Nanobody variants against a Stenotrophomonas helix-turn-helix regulator

The target is a helix-turn-helix transcriptional regulator from Stenotrophomonas, possibly a single domain of it: MPKTIYRPEYAVLVELVREMRLKAGLTQTEVSNELGVTQSHLSDVETGTRRLDLIELRDLASVCRVPLKDVVNEFEVRLKKKRMTGKRQLA

The starting nanobody, numbered sequentially along its chain: EVQLVESGGGLVQPGGSLRLSCAASGGTFDILRMGWFRQAPGKEREFVAAINLETGSTAYADSVKGRFTISADNSKNTAYLQMNSLKPEDTAVYYCAKMLGRIPLDWGQGTLVTVSS

In silico complex, binder last:
Amino acid sequence: MPKTIYRPEYAVLVELVREMRLKAGLTQTEVSNELGVTQSHLSDVETGTRRLDLIELRDLASVCRVPLKDVVNEFEVRLKKKRMTGKRQLA
Amino acid sequence: EVQLVESGGGLVQPGGSLRLSCAASGGTFDILRMGWFRQAPGKEREFVAAINLETGSTAYADSVKGRFTISADNSKNTAYLQMNSLKPEDTAVYYCAKMLGRIPLDWGQGTLVTVSS
Repeated sequence: MPKTIYRPEYAVLVELVREMRLKAGLTQTEVSNELGVTQSHLSDVETGTRRLDLIELRDLASVCRVPLKDVVNEFEVRLKKKRMTGKRQLA
Repeated sequence: EVQLVESGGGLVQPGGSLRLSCAASGGTFDILRMGWFRQAPGKEREFVAAINLETGSTAYADSVKGRFTISADNSKNTAYLQMNSLKPEDTAVYYCAKMLGRIPLDWGQGTLVTVSS
């Protein structure tokens, strides 16, 4: 099974995470400080070069004052829209 | 990206009423939160009202409490803002937004409300 970070669905997640931070008015440094990670760690998460598990997503959302349920719902909406266009990771 | 289309703006006398509508389209079925914001000339866009579509919970800016009512029809993906007892200070372009928590994600084009004699 291909790693999930290479799937087009993962791009949906990282775009949402970056957008959430930006629209919350927070810098990568501010968020990484709250999370107790380096700024480069968060940069790698937002570019899709570092995996983001569910707990990390919950912590990121909390820094932005967004309930995890809202993030998951928005991800599913965006994913459903992308799947309706028929796009998939190419073999 | 949900598309949001506001309607119902117009010219009204002080003390009058208007009902704004915001129709959401673009294939989304699970909008959890919607809000209304407004921007008066020369001012920053400000929060007016929000509704949690899952729980029915609402929130209002202090300046509109008791005069404005936000509601929604989930079957139509539409939010409404009933504006009563309108004042000249309510004059603004009103925008609806799809919300992520308290963060507006997607905006409508806006509808102008003018309250003047």

However plausible they look, all structures and binding effects here are computed, not measured.

Q: In the nanobody's CDR1, Asp30 touches target Val77 and makes a backbone hydrogen bond with target Asn73. In CDR3, Ile103 rests on target Lys23, Ala24 and Val66. What do p.Asp30Tyr and p.Ile103Met do together?

A: The variant ranks worse than the starting sequence and cannot be placed reliably on the target. Tyrosine adds bulk and methionine is longer and more flexible, so either could disturb the fit.

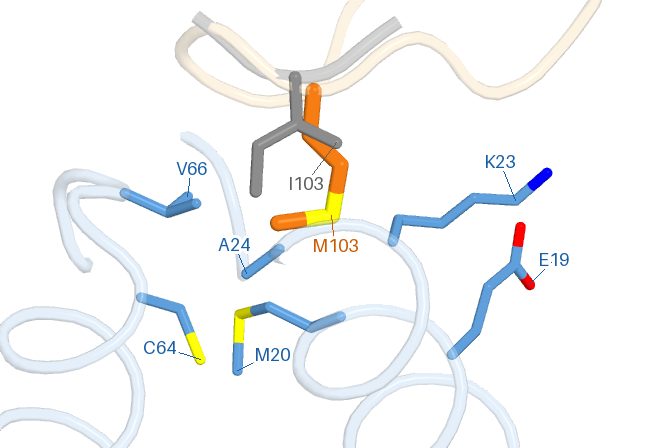
The p.Ile103Met swap near target Lys23, Ala24 and Val66, with the old side chain gray, the new one orange and target residues blue. The close-ups each come from a single predicted structure, whose polar contacts are dashed; the text follows the consensus of the predictions, so the two can differ.

Q: CDR3's Leu100 lies against target Met20, Val66 and Asp70. How does p.Leu100Phe fare?

A: Computed binding goes down, with no dependable binding geometry. This partly hydrophobic site may be too tight for a rigid ring.

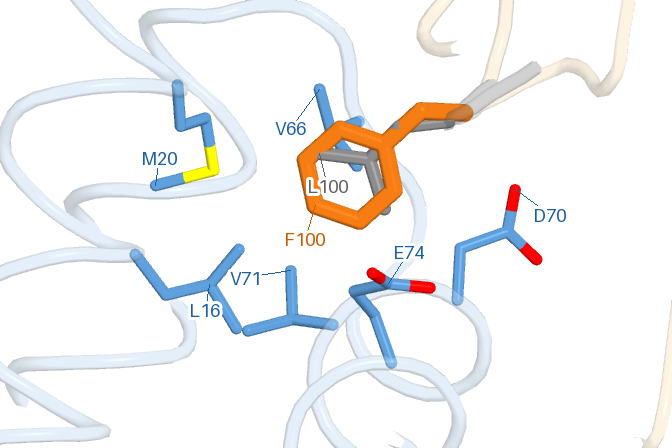
The p.Leu100Phe swap among target Met20, Val66 and Asp70.

Q: CDR2's Glu54 forms a salt bridge with target Lys69. What if p.Glu54Asp accompanies p.Ile103Phe, at the contact with target Lys23, Ala24 and Val66?

A: The pair is expected to reduce affinity, and the modelled complex is uncertain. A shorter acid, a bulkier hydrophobic group or both could be responsible.

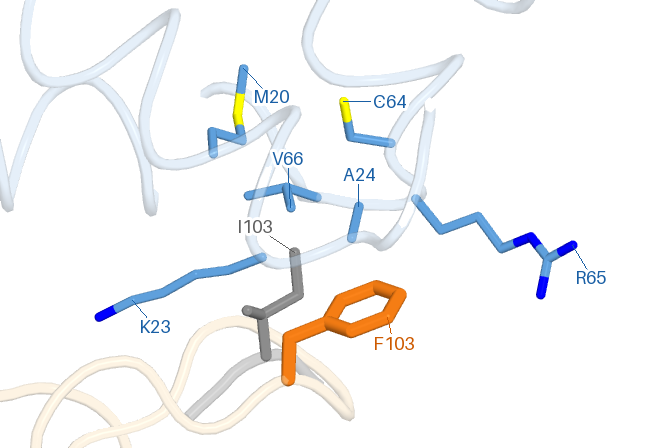
The p.Ile103Phe swap, overlaid on the parent's pose, near target Lys23, Ala24 and Val66.

Q: What about p.Glu54Asn alone, at the salt bridge to target Lys69?

A: This is a poorer predicted binder, without a clear docking position. Asparagine is shorter and neutral, so it probably gives up an ion pair that this parent sequence relies on.

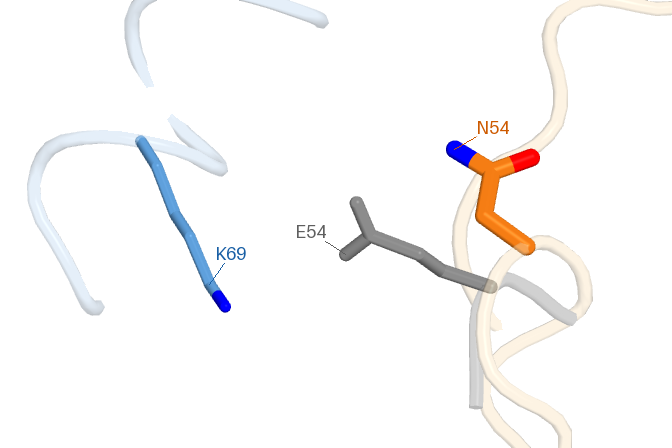
The p.Glu54Asn swap beside target Lys69.

Q: In CDR3, Leu100 meets target Met20, Val66 and Asp70, while Pro104 only grazes target Lys23. What follows from p.Leu100Gln with p.Pro104Ile?

A: The swaps are expected to hurt, and no trustworthy arrangement emerges. Glutamine puts a polar group against greasy residues and losing proline may loosen the loop, but their effects cannot be separated.

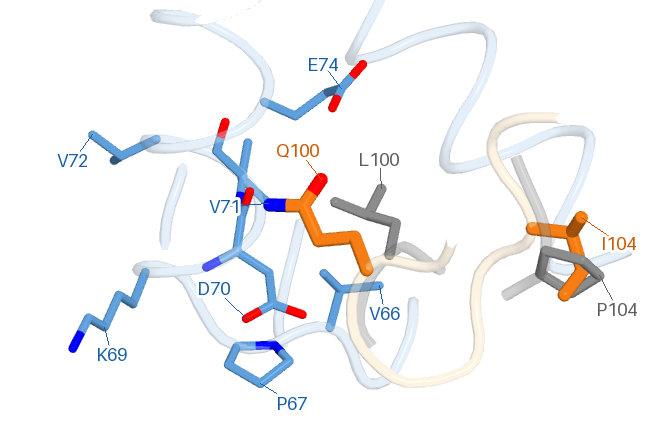
The p.Leu100Gln and p.Pro104Ile swaps, overlaid on the parent's pose, near target Val66, Asp70 and Glu74.

Q: CDR1's Phe29 has no lasting contact with the target, while the backbone of CDR3's Gly101 hydrogen-bonds to target Asp70. How do p.Phe29Gln and p.Gly101Tyr compare with the parent?

A: They rank worse, and the nanobody's placement is unresolved. A ring might crowd glycine's close approach to the target, though the CDR1 swap could also matter.

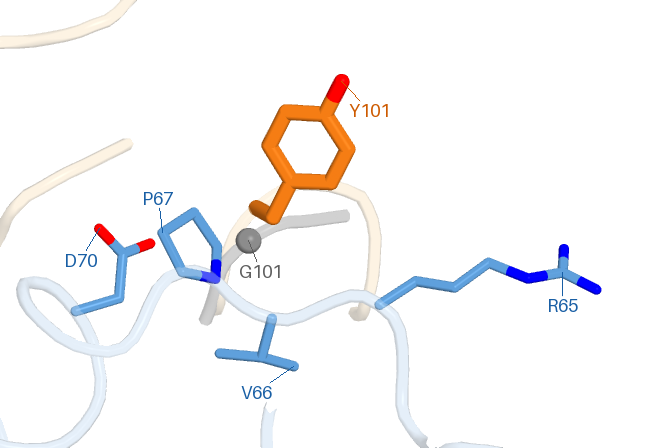
The p.Gly101Tyr swap, overlaid on the parent's pose, near target Arg65, Pro67 and Asp70.

Q: CDR1's Leu32 leans on target Asn73, and Glu54 pairs with target Lys69. What happens with p.Leu32Gly and p.Glu54Tyr?

A: Computed binding goes down, leaving no convincing complex. Removing a packing side chain and a charge together plausibly weakens the hold on this target helix.

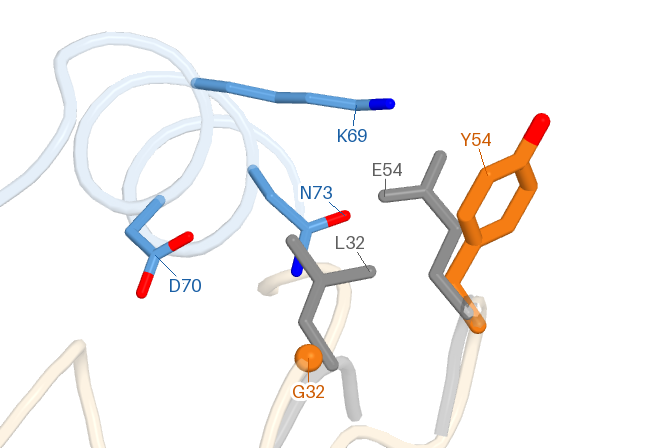
The p.Leu32Gly and p.Glu54Tyr swaps, overlaid on the parent's pose, near target Lys69, Asp70 and Asn73.

Q: CDR1's Arg33 lies against target Asp70 and forms a salt bridge with it. What is the effect of p.Arg33Lys?

A: It is expected to reduce affinity, and the docking becomes doubtful. The charge remains, so arginine's reach or its broad, flat hydrogen-bonding group may be what counts in this parent.

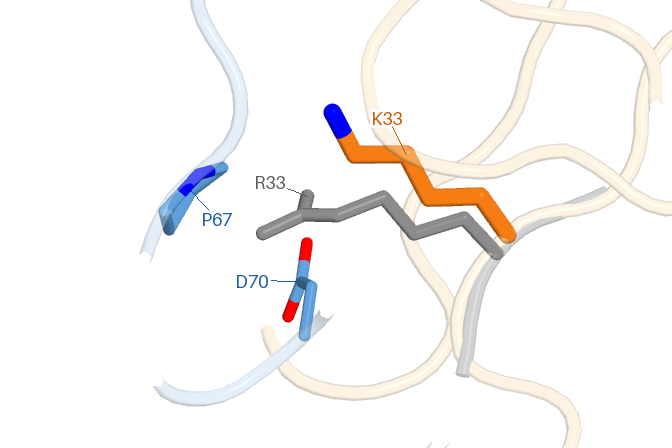
The p.Arg33Lys swap near target Pro67 and Asp70.

Q: How does p.Glu54Asp do by itself, opposite target Lys69?

A: It ranks worse, with no well-defined bound position. Aspartate keeps the charge but is one carbon shorter and may not reach the lysine. The starting sequence is still the parent.

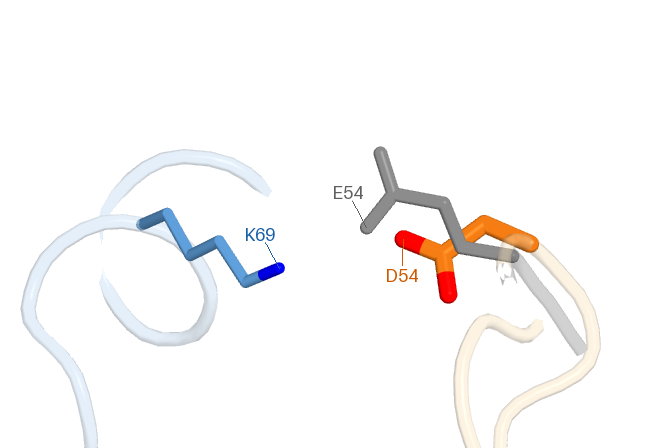
The p.Glu54Asp swap beside target Lys69.

Q: CDR3's Arg102 makes no persistent contact, and its neighbor Ile103 sits on target Lys23, Ala24 and Val66. What comes of p.Arg102Gly with p.Ile103Val?

A: The variant is a better predicted binder and becomes the parent sequence. Val103 keeps the same partners, and Gly102 brushes target Arg65. Smaller residues may let the loop settle closer, and removing a positive charge near that arginine may ease repulsion. Neither swap is tested alone.

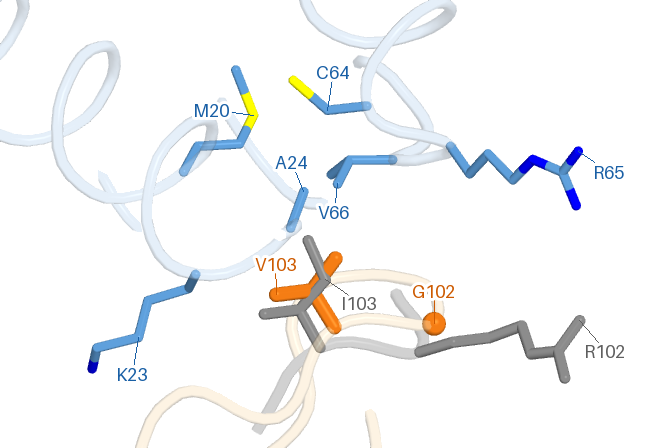
The p.Arg102Gly and p.Ile103Val swaps near target Lys23, Ala24, Arg65 and Val66.

Q: CDR2's Asn52 has no regular partner on the target, while Glu54 bridges to target Lys69. What do p.Asn52Tyr and p.Glu54Asp do in the new parent?

A: Computed binding goes up sharply, and both swaps are carried forward. Tyr52 lies against target Asp70 and hydrogen-bonds to it, while Asp54 holds no consistent contact. Nanobody Gly102 gains a backbone-to-backbone hydrogen bond with target Arg65. Meanwhile, nanobody Arg33 loses its packing and salt bridge with target Asp70, and nanobody Asp30 loses its hydrogen bond to target Asn73.

The interface seems to reorganize, perhaps making the bridge to target Lys69 dispensable. Since p.Glu54Asp alone ranks worse in the starting sequence, its effect may depend on context, but no variant isolates the tyrosine's share.

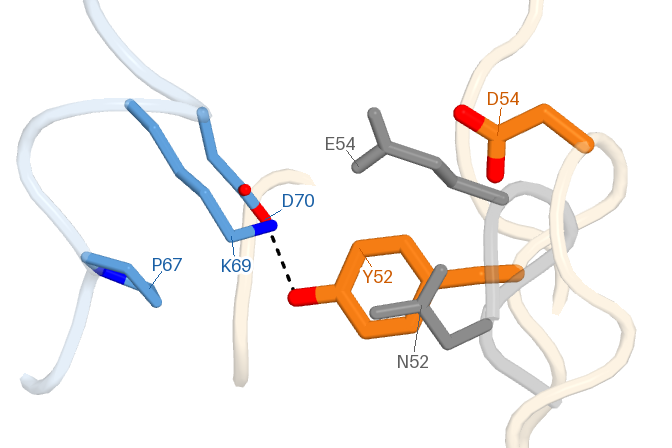
The p.Asn52Tyr and p.Glu54Asp swaps near target Pro67, Lys69 and Asp70.

Q: CDR3's Leu105 now rests against target Glu19 and Lys23, with a backbone hydrogen bond to that lysine. How does p.Leu105Tyr fare?

A: It ranks far worse, and no reliable complex is found. Leucine probably fits the carbon stems of these charged side chains, whereas a larger ring may displace the loop.

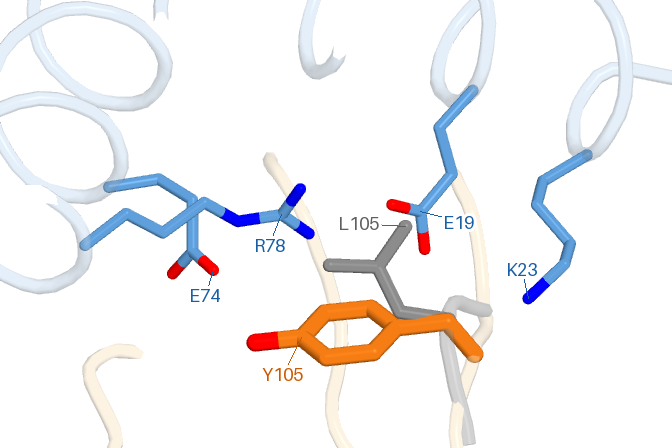
The p.Leu105Tyr swap, overlaid on the parent's pose, near target Glu19, Lys23 and Glu74.

Q: Nanobody Asp30 still touches target Val77, and Gly101 keeps its backbone bond to target Asp70. What about p.Asp30Trp with p.Gly101Asn?

A: The pair is expected to hurt greatly, with the binding mode left unclear. Both swaps add bulk at contact points. Position 101 may lack room for a side chain, although it is never changed alone.

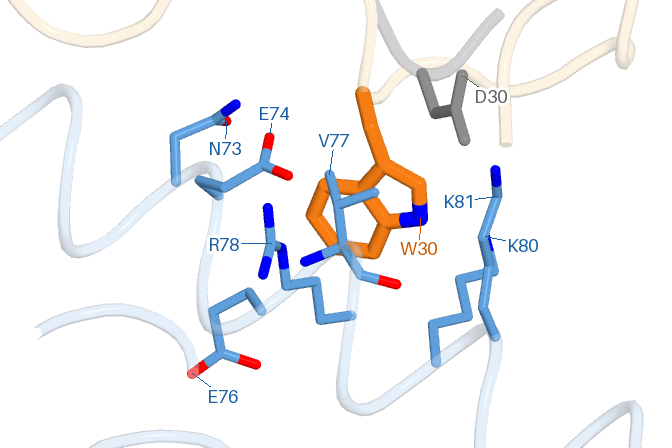
The p.Asp30Trp swap, overlaid on the parent's pose, near target Asn73, Val77 and Lys81.

Q: Nanobody Leu32 now contacts target Asp70 and Asn73, and CDR3's Lys98 forms a salt bridge with target Glu74. What results from p.Leu32Tyr and p.Lys98Ser?

A: This is a much poorer predicted binder, lacking a credible docked position. Serine cannot supply the salt bridge, and tyrosine may crowd the helix face; either could explain the drop.

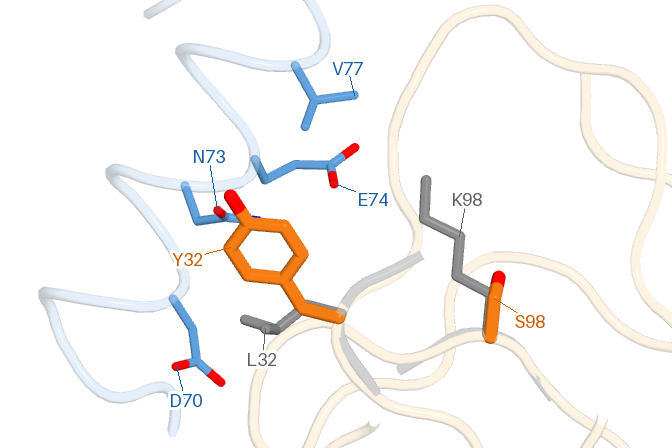
The p.Leu32Tyr and p.Lys98Ser swaps, overlaid on the parent's pose, near target Asp70, Asn73 and Glu74.

Q: Nanobody Leu100 now nestles among target Met20, Val66, Asp70 and Glu74. What does p.Leu100Ile do?

A: Computed binding goes down steeply, and the placement becomes unreliable. Isoleucine matches leucine in size but branches nearer the backbone. Taken with the phenylalanine result, this suggests that the site selects for shape as well as hydrophobicity.

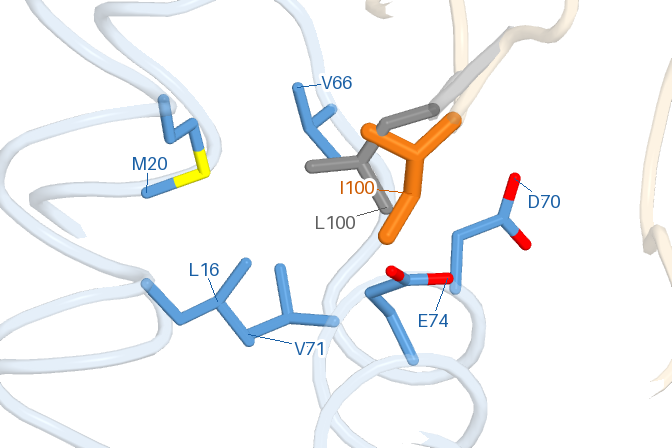
The p.Leu100Ile swap, overlaid on the parent's pose, among target Met20, Val66, Asp70 and Glu74.

Q: Nanobody Lys98 pairs with target Glu74, and Leu105 meets target Glu19 and Lys23. How do p.Lys98Phe and p.Leu105Met perform?

A: They are expected to reduce affinity greatly, and the modelled geometry is doubtful. Phenylalanine removes the acid's positive partner, while methionine may pack less neatly than leucine. The blame cannot be divided.

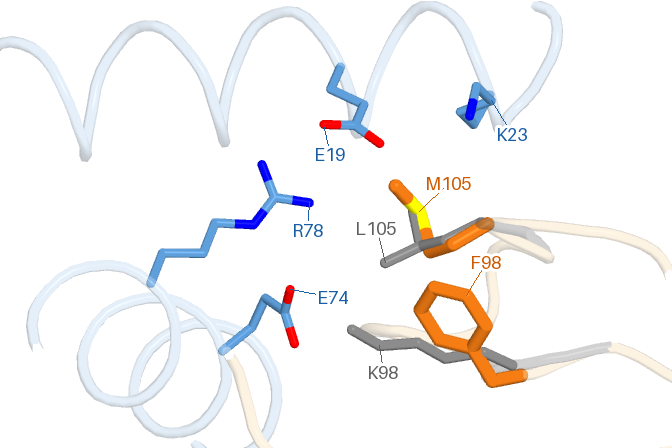
The p.Lys98Phe and p.Leu105Met swaps, overlaid on the parent's pose, near target Glu19, Lys23 and Glu74.

Q: Nanobody Asp30 lies on target Val77, and Pro104 skims target Lys23. What happens with p.Asp30Gln and p.Pro104Trp?

A: The variant ranks far worse, with no settled position on the target. These modest contacts explain little, though proline may help hold CDR3 in shape.

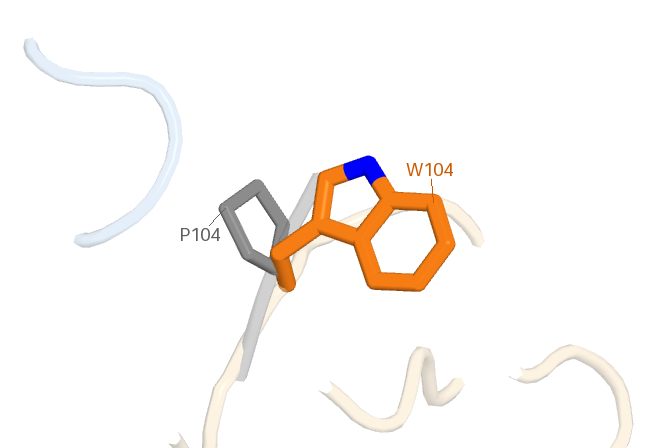
The p.Pro104Trp swap, overlaid on the parent's pose, with no target residue close enough to draw.

Q: CDR1's Phe29 makes no sustained contact with the target. What is the effect of p.Phe29Ser?

A: It is expected to enhance affinity and is kept. Ser29 also has no stable target partner, so direct contacts do not explain the gain; a shift in CDR1's shape is one possibility.

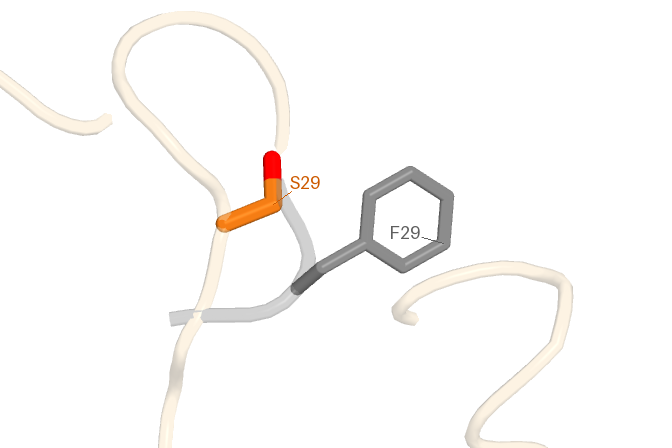
The p.Phe29Ser swap, with the previous nanobody overlaid on the new pose and no target residue close enough to draw.

The best design carries p.Phe29Ser, p.Asn52Tyr, p.Glu54Asp, p.Arg102Gly and p.Ile103Val. It ranks far better than the start and has a confidently predicted interface.

Its sequence is: EVQLVESGGGLVQPGGSLRLSCAASGGTSDILRMGWFRQAPGKEREFVAAIYLDTGSTAYADSVKGRFTISADNSKNTAYLQMNSLKPEDTAVYYCAKMLGGVPLDWGQGTLVTVSS

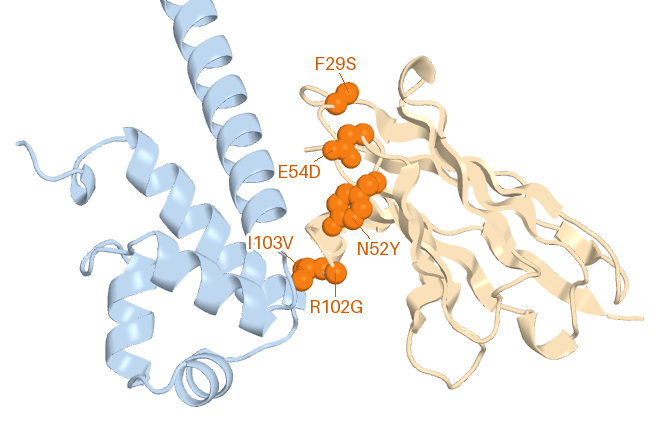
The whole final complex, with the target pale blue, the nanobody pale orange and side chains that differ from the start as orange spheres.

Q: What does this target want from a binder?

A: The predictions favor a compact CDR3 with closely fitted aliphatic side chains. That means Leu100 against target Met20, Val66, Asp70 and Glu74, Val103 on target Lys23, Ala24 and Val66, and Leu105 along target Glu19 and Lys23. Glycines at nanobody positions 101 and 102 make backbone hydrogen bonds with target Asp70 and Arg65, respectively.

Along the target's helix from Lys69 to Lys81, the favored design offers Tyr52 as a ring and hydrogen-bond partner for target Asp70, and Lys98 as a positive charge for target Glu74. From CDR1, Leu32 covers target Asp70 and Asn73, Asp30 meets target Val77, and Thr28 meets target Lys81. Serine is preferred to phenylalanine at nanobody position 29.

The predictions disfavor aromatic rings at nanobody positions 100 and 105, and even isoleucine at 100. Enlarging Gly101 or replacing Asp30, Leu32, Lys98 or Pro104 also looks risky, though that evidence comes only from paired swaps. The salt bridges from nanobody Arg33 and Glu54 appear to matter in the starting design, yet the best predicted binder does without both.